# An antibody interface with a *Sphingobacterium* monooxygenase

The target is an antibiotic biosynthesis monooxygenase from *Sphingobacterium*. Its binding site spans helices and loops, and mixes charged side chains with aromatic and small nonpolar ones.

Target sequence: MKIITRIWHGITKKEDADAYLNYLFDTGIKDYRSIKGNLSTKVLRRIDHDICHFMAITEWDSVNSIQEFAGETFEKARYYKEDKKYLLEFEEYVTHFETYVID

Starting antibody Fv: VH: QVQLVQSGAEVKKPGASVKVSCKASGYHFGGAYIHWVRQAPGQGLEWMGYIWPAHGDTKYNEKFRGKATMTSDTSASTAYMELSSLRSDDTAVYYCARQKPGEFFLIYWGQGTTVTVSS VL: DIVMTQSPSTLSASVGDRVTITCKASQDIDDDLAWYQQKPGKAPKLLISDATKLQSGVPSRFSGSGSGTEFTLTISSLQPDDFATYFCQQNDDDPWTFGQGTKLEIK

Backbone model:
């Protein structure tokens, strides 16, 4: 099975880190996990001085499954309504990788 | 190119039901939301809700909960909106429209379906 | 529900005029506002998203401004094709709501 890893990165103010994590669970994380072809979802967080970095690392069984989440132009990041209240920047594209699993 | 083609006009009696179809082409059907918007004669636009075809999730304007039922058939790239227990004030043009994930506006609209309810 | 109030309800103008249509939201909606044009018997056409972003293929004589609770759509030099009904729409909160519309008529 060809596994595709999709990685999104965002940043918030340090003080918004907990609120934004909860928002991600109610929006992007919920929607990732609702798609049958989503094989895994991980959210990483790192505080660096006055900002917090977020990464959403997801694994998918196909481009079709990614398109069920992100639409036809799946390379674009999918943002939710309240992201603009938290995110300090809006990366237009997310990165996609062939995934090689090493035992 | 994105197209939404709706079923033809319907004339119904009070108490009947009607199911309007919206056939999509030119994009990944499951990966975009289909909204329904009504416009009564000489009136403004009224948002009814949406369906996300890949998941089957729906959101209804509370005003239409119980009146409208939104479904989809991903294999046919078609969304449906059924109106039950029709009344004369359900007479309107009903539009379907596509929302891309991450965008919060409606660019692609169907041509509209006129539903007329008269006794 | 967020109430969107447009003014005026009807506007009479001549080709070449500058026209302004206003839309007021019952609460702060940031820039979560769109403007649509609708001609008789046709589906609405999106003109402006996010209060100010002109859509591809929409003539540059259309512009949007505002944020929070008050928004404007401006047509800098009215053309014959612009006689239509215009709606604002908020997408800040469910349910999405439209203004009652502004009918732009030839004077």
């Amino acid at each position: 099975m060809k596994i595709i890893t999709r990685i999104w990165h965002g940043i918030t103010k340090k003080e918004d880190a907990d609120a934004y994590l909860n928002y991600l669970f109610d929006t992007g994380i919920k929607d990732y996990r609702s798609i049958k072809g989503n094989l895994s979802t991980k959210v990483l967080r790192r505080i660096d001085h006055d900002i917090c970095h977020f990464m959403a690392i997801t694994e998918w069984d196909s481009v079709n499954s990614i398109q069920e989440f992100a639409g036809e132009t799946f390379e674009k990041a999918r943002y939710y309504k309240e992201d603009k209240k938290y995110l300090l920047e809006f990366e237009e594209y997310v990165t996609h990788f062939e995934t090689y699993v090493i035992d | 190119q994105v197209q939404l083609v709706q079923s033809g006009a319907e004339v119904k009696k009070p108490g009947a039901s009607v199911k309007v179809s919206c056939k999509a082409s030119g994009y990944h059907f499951g990966g975009a939301y289909i909204h329904w918007v009504r416009q009564a004669p000489g009136q403004g636009l009224e948002w009814m809700g949406y369906i996300w075809p890949a998941h089957g999730d729906t959101k209804y304007n509370e005003k239409f909960r119980g009146k409208a039922t939104m479904t989809s058939d991903t294999s046919a790239s078609t969304a449906y909106m059924e109106l039950s227990s029709l009344r004369s004030d359900d007479t309107a043009v009903y539009y379907c429209a596509r929302q891309k994930p991450g965008e919060f506006f409606l660019i692609y609209w169907g041509q509209g379906t006129t539903v007329t309810v008269s006794s | 529900d967020i109430v969107m109030t447009q003014s005026p309800s009807t506007l009479s103008a001549s080709v070449g005029d500058r026209v302004t249509i206003t839309c007021k939201a019952s609460q702060d909606i940031d820039d979560d506002l769109a403007w649509y044009q609708q001609k008789p018997g046709k589906a609405p056409k999106l003109l402006i998203s996010d209060a100010t972003k002109l859509q591809s293929g929409v003539p540059s004589r259309f512009s949007g401004s505002g944020s929070g609770t008050e928004f404007t759509l401006t047509i800098s030099s009215l053309q014959p094709d612009d006689f239509a009904t215009y709606f604002c729409q908020q997408n800040d909160d469910d349910p999405w709501t439209f203004g009652q519309g502004t009918k732009l008529e030839i004077k």

Each chain is numbered sequentially. H: and L: mark heavy- and light-chain residues, and target residues carry no prefix. All structures and binding effects described here are computed rather than measured.

In the starting model, the heavy chain covers D31, S34 and I35, much of the stretch from N64 to E72, and R78, Y80 and K81. The light chain presents aspartates to K81, K84 and K85. Each candidate is compared with its parent, the best design up to that point.

## The heavy-chain loops

After H:Y27F, the predicted affinity for the target is higher, and the candidate becomes the parent. This CDR-H1 ring only grazes E72, with or without its hydroxyl. Elsewhere, H:H55 gains a hydrogen bond to S34 and L:D30 a salt bridge to K84, so the benefit may be indirect.

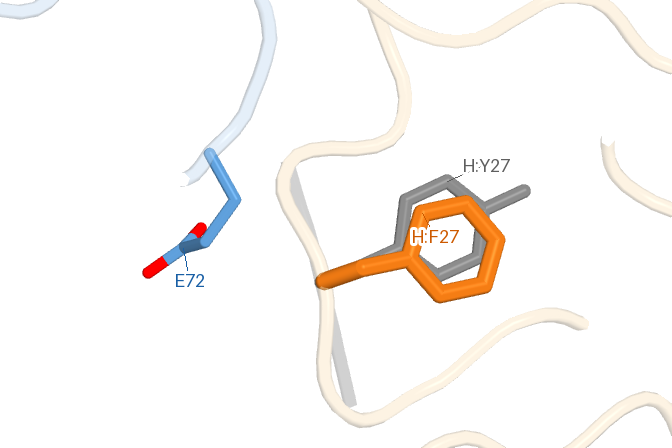
H:Y27F beside E72, with the old side chain in gray, the new one in orange and target residues in blue. Each close-up shows one of several predicted models, with close polar atoms joined by dashes; the discussion ignores those that don't recur across predictions.

Against the target, the H:G102P form is predicted to perform far worse than the parent. The CDR-H3 glycine makes only light contact with R78 and Y79, yet proline leaves no reliably modelled complex. The loop may need a backbone conformation that proline's ring forbids.

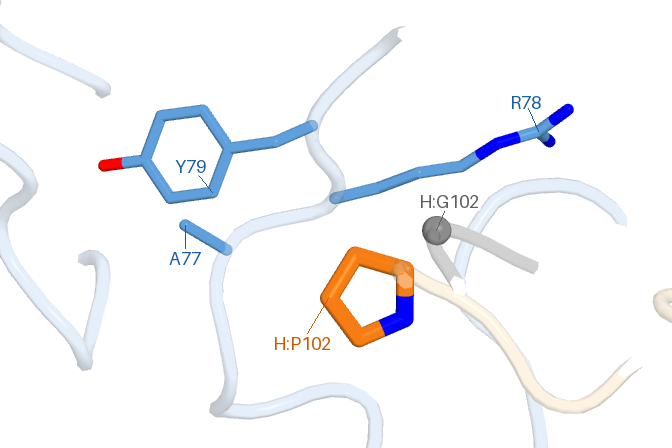
H:G102P near A77, R78 and Y79.

Swapping in H:H28N is expected to leave the antibody a much weaker binder. The CDR-H1 histidine hydrogen-bonds to N64, rests against Q67, E68 and E72, and forms a backbone hydrogen bond to E72. With asparagine, the binding position becomes uncertain, suggesting that a small amide cannot reproduce the ring's fit.

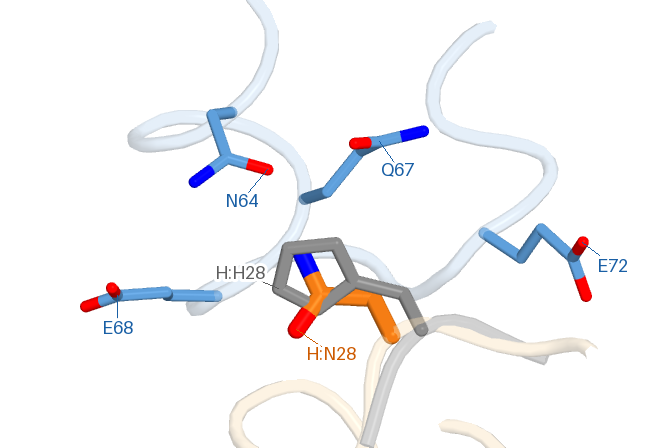
H:H28N with N64, Q67, E68 and E72.

After H:H28T, the computed affinity is lower, so histidine stays. Threonine still lies against Q67 and E68, but loses the bond to N64 and the contacts with E72, probably for lack of reach. The H:H55 bond to S34 also disappears, and a new salt bridge from H:R98 to E72 apparently fails to compensate.

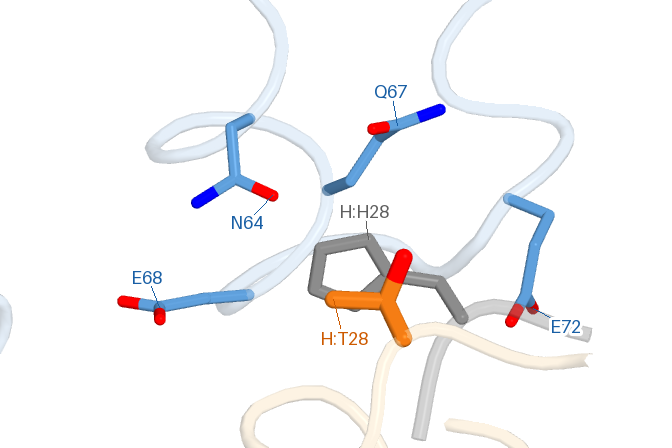
H:H28T with N64, Q67, E68 and E72.

The H:H55N form is predicted to outperform the parent and is carried forward. In CDR-H2, histidine hydrogen-bonds to both the side chain and backbone of S34 and leans on S34 and I35. Asparagine keeps just the side-chain bond and the packing against S34, so the contacts do not explain the gain.

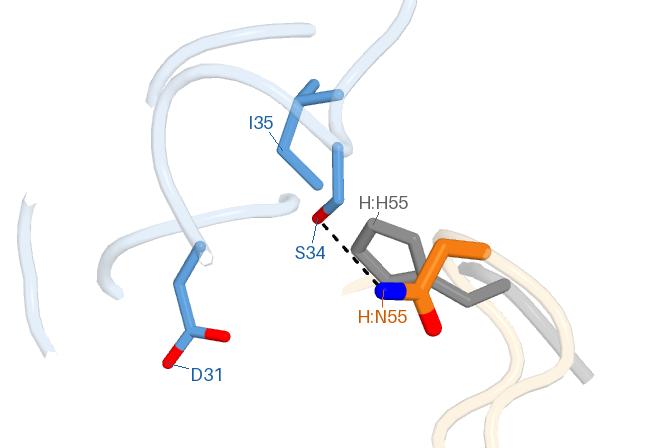
H:H55N near D31, S34 and I35.

Swapping in H:W52F leaves a far weaker binder in the prediction. The CDR-H2 tryptophan spreads across D31, I35 and F69 and hydrogen-bonds to the backbone of E68, whereas phenylalanine only brushes I35 and E68. It has neither the indole's breadth nor its NH donor, and either loss could contribute.

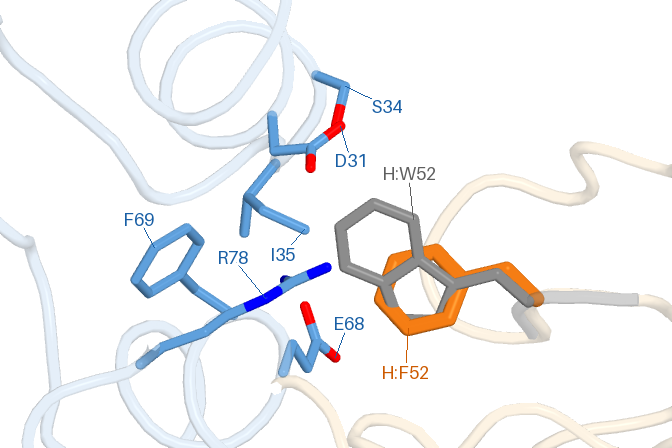
H:W52F among D31, I35, E68 and F69.

After H:N55L, the modelled affinity is about the same, and the parent keeps asparagine. Leucine gives up the hydrogen bond to S34 but nestles against both S34 and I35. Either that bond matters little or the added nonpolar contact offsets its loss.

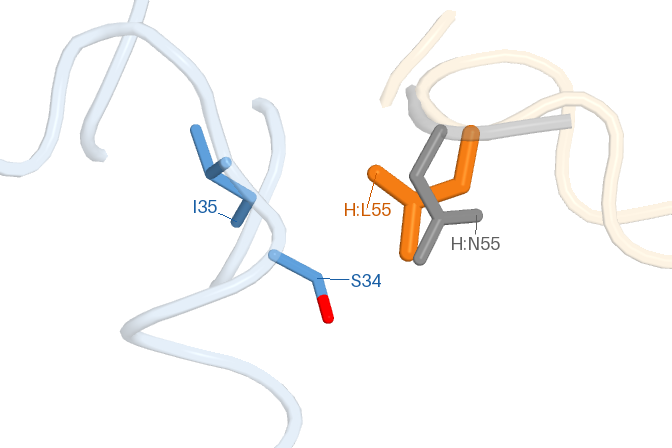
H:N55L beside S34 and I35.

## The surface around K81 and K84

The L:N91T form performs on a par with the parent in the prediction and is not retained. Like asparagine, threonine at this CDR-L3 position holds K81 through both a backbone and a side-chain hydrogen bond. Its hydroxyl appears to be an adequate substitute for the amide.

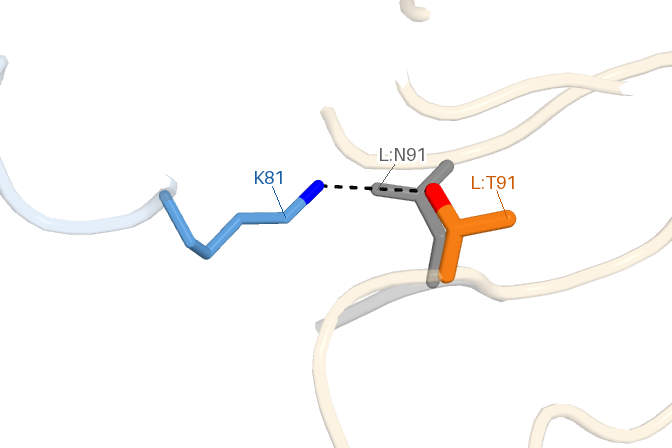
L:N91T beside K81.

Swapping in L:D30A is expected to leave a roughly equal binder, and the parent is unchanged. Alanine removes a CDR-L1 salt bridge to K84 and makes no lasting contact of its own. That bridge may add little, since L:D31 and L:D32 also pair with K84.

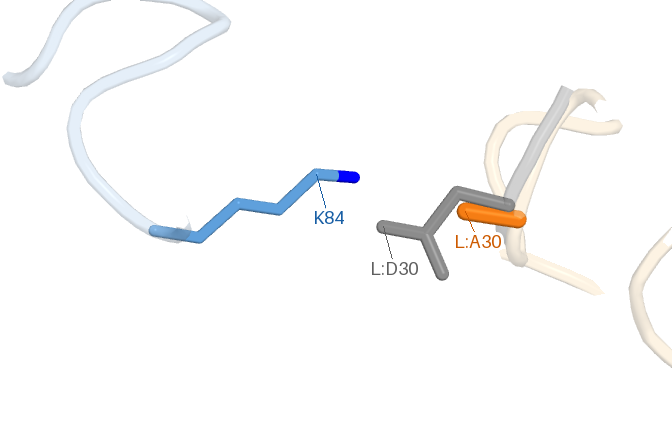
L:D30A beside K84.

After L:N91D, the predicted affinity is essentially unchanged, so asparagine remains. The hydrogen bonds to K81 give way to a salt bridge. The stronger attraction may be balanced by the cost of stripping water from a carboxylate.

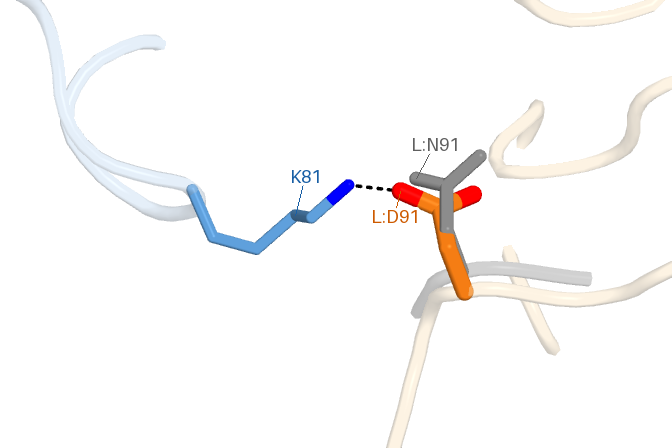
L:N91D beside K81.

The H:F104V form is computed to fare far worse than the parent. The CDR-H3 phenylalanine lies against Y80 and K81, and with valine the antibody cannot be placed with confidence. A short, branched side chain probably cannot cover the tyrosine and the lysine's hydrocarbon stem as a ring does.

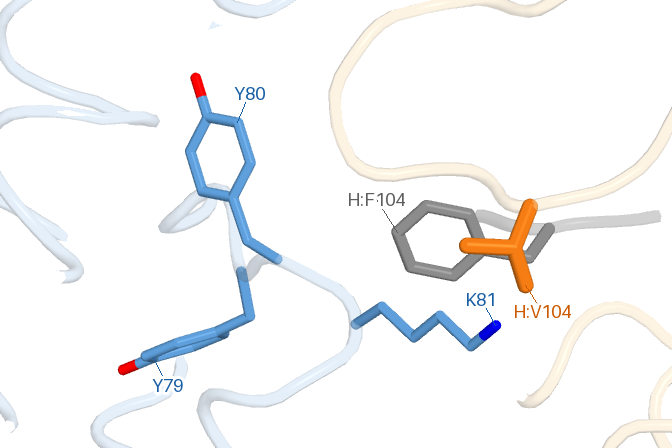
H:F104V near Y79, Y80 and K81.

Swapping in L:D30R is predicted to make the antibody a stronger binder, and this candidate becomes the parent. Arginine exchanges the salt bridge to K84 for one to E82, and runs alongside K84 despite their like charges. Because alanine changes little here, the gain probably comes from these new contacts more than from removing the acid.

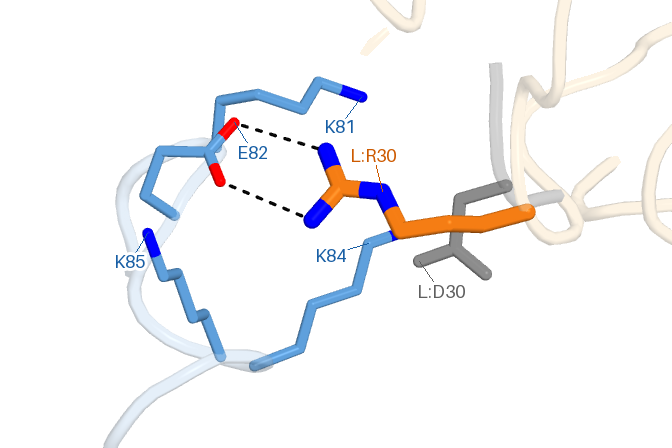
L:D30R among K81, E82, K84 and K85.

## CDR-H1 and CDR-L1

After H:G31I, the predicted affinity is much lower. The CDR-H1 glycine skims Q67, E68 and G71, and isoleucine yields no trustworthy bound arrangement. There may be no room for a branched side chain, or the loop may depend on glycine's backbone freedom.

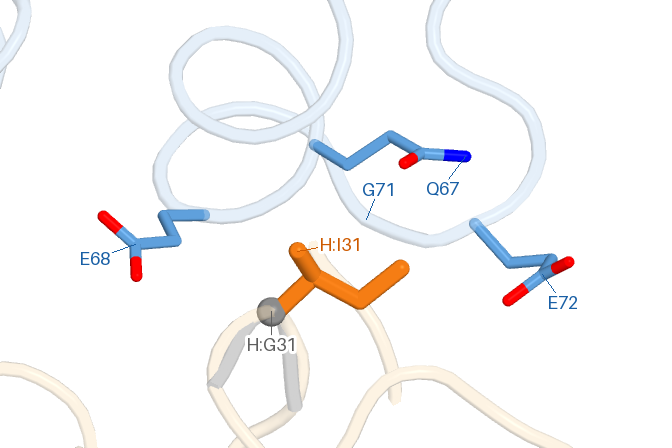
H:G31I laid onto the parent's pose, with Q67, E68, G71 and E72.

On the current parent, the H:H28T form is predicted to perform about equally well, and histidine is kept. Threonine loses the contacts with N64, E68 and E72 but now hydrogen-bonds to Q67 as well as resting on it, while H:P101 gains contact with F69. These may offset the loss seen earlier with this mutation. The parent has since acquired both H:H55N and L:D30R, so neither alone can be credited with the difference.

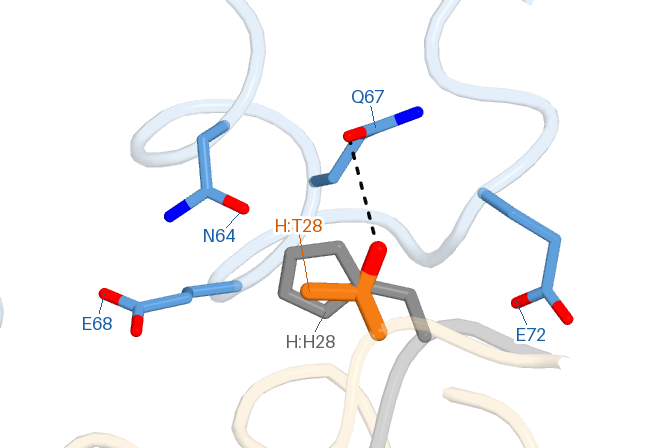
H:H28T in the current parent, with N64, Q67, E68 and E72.

Swapping in H:Y33Q is expected to leave a comparable binder, and tyrosine stays. Tyrosine hydrogen-bonds to R78 and lies against it, whereas glutamine scarcely reaches it. A salt bridge appears between H:R98 and E72 and may make up the difference.

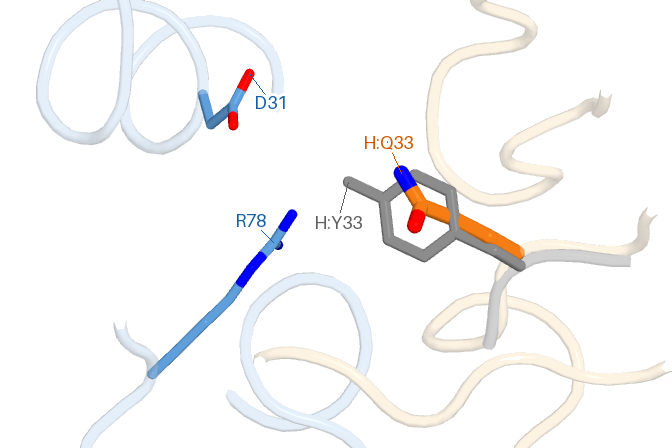
H:Y33Q near D31 and R78.

After L:R30E, the computed affinity is lower, and arginine is retained. Glutamate pairs with K84, as aspartate does, but gives up the bridge to E82 and the packing along K84. This supports the inference that arginine's contacts are worth more than another acid beside that lysine.

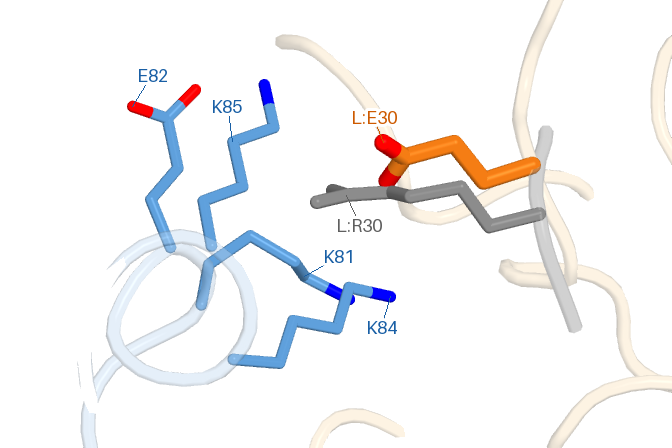
L:R30E among K81, E82, K84 and K85.

The H:G31T form is predicted to perform far worse than the parent. Where glycine lightly meets Q67, E68 and G71, threonine leaves the complex without a dependable model. It is smaller and more polar than isoleucine but also β-branched, which points to crowding or backbone strain more than to polarity.

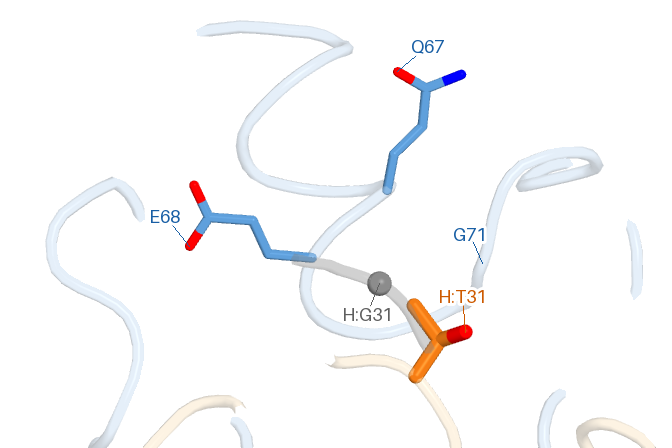
H:G31T near Q67, E68 and G71.

## The interface as a whole

The best design carries H:Y27F, H:H55N and L:D30R. It is predicted to bind far better than the starting antibody, and its interface is modelled with confidence.

Final sequence: VH: QVQLVQSGAEVKKPGASVKVSCKASGFHFGGAYIHWVRQAPGQGLEWMGYIWPANGDTKYNEKFRGKATMTSDTSASTAYMELSSLRSDDTAVYYCARQKPGEFFLIYWGQGTTVTVSS VL: DIVMTQSPSTLSASVGDRVTITCKASQDIRDDLAWYQQKPGKAPKLLISDATKLQSGVPSRFSGSGSGTEFTLTISSLQPDDFATYFCQQNDDDPWTFGQGTKLEIK

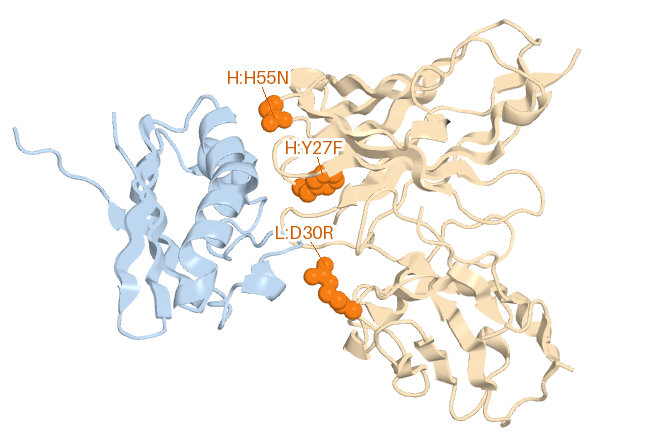
The final complex, with the target in pale blue, the antibody in pale orange and the side chains changed by H:Y27F, H:H55N and L:D30R as orange spheres.

The predictions favor two large aromatic anchors: H:W52, which covers D31 and I35 and bonds to the backbone of E68, and H:F104, which lies on Y80 and K81. They also favor glycine at H:31 and H:102, although neither makes much contact. Smaller anchors, β-branched residues at H:31 and proline at H:102 are best avoided. Histidine is the safest choice at H:28, where asparagine is strongly disfavored and threonine's effect depends on the parent.

Around these positions, the predictions prefer phenylalanine to tyrosine at H:27, and asparagine or leucine to histidine at H:55, facing S34. H:33 accepts tyrosine or glutamine, and L:91 accepts asparagine, threonine or aspartate as a partner for K81. In CDR-L1, they favor mixed charges over a uniformly acidic patch, with L:D31 and L:D32 facing the target's lysines and an arginine at L:30 reaching E82.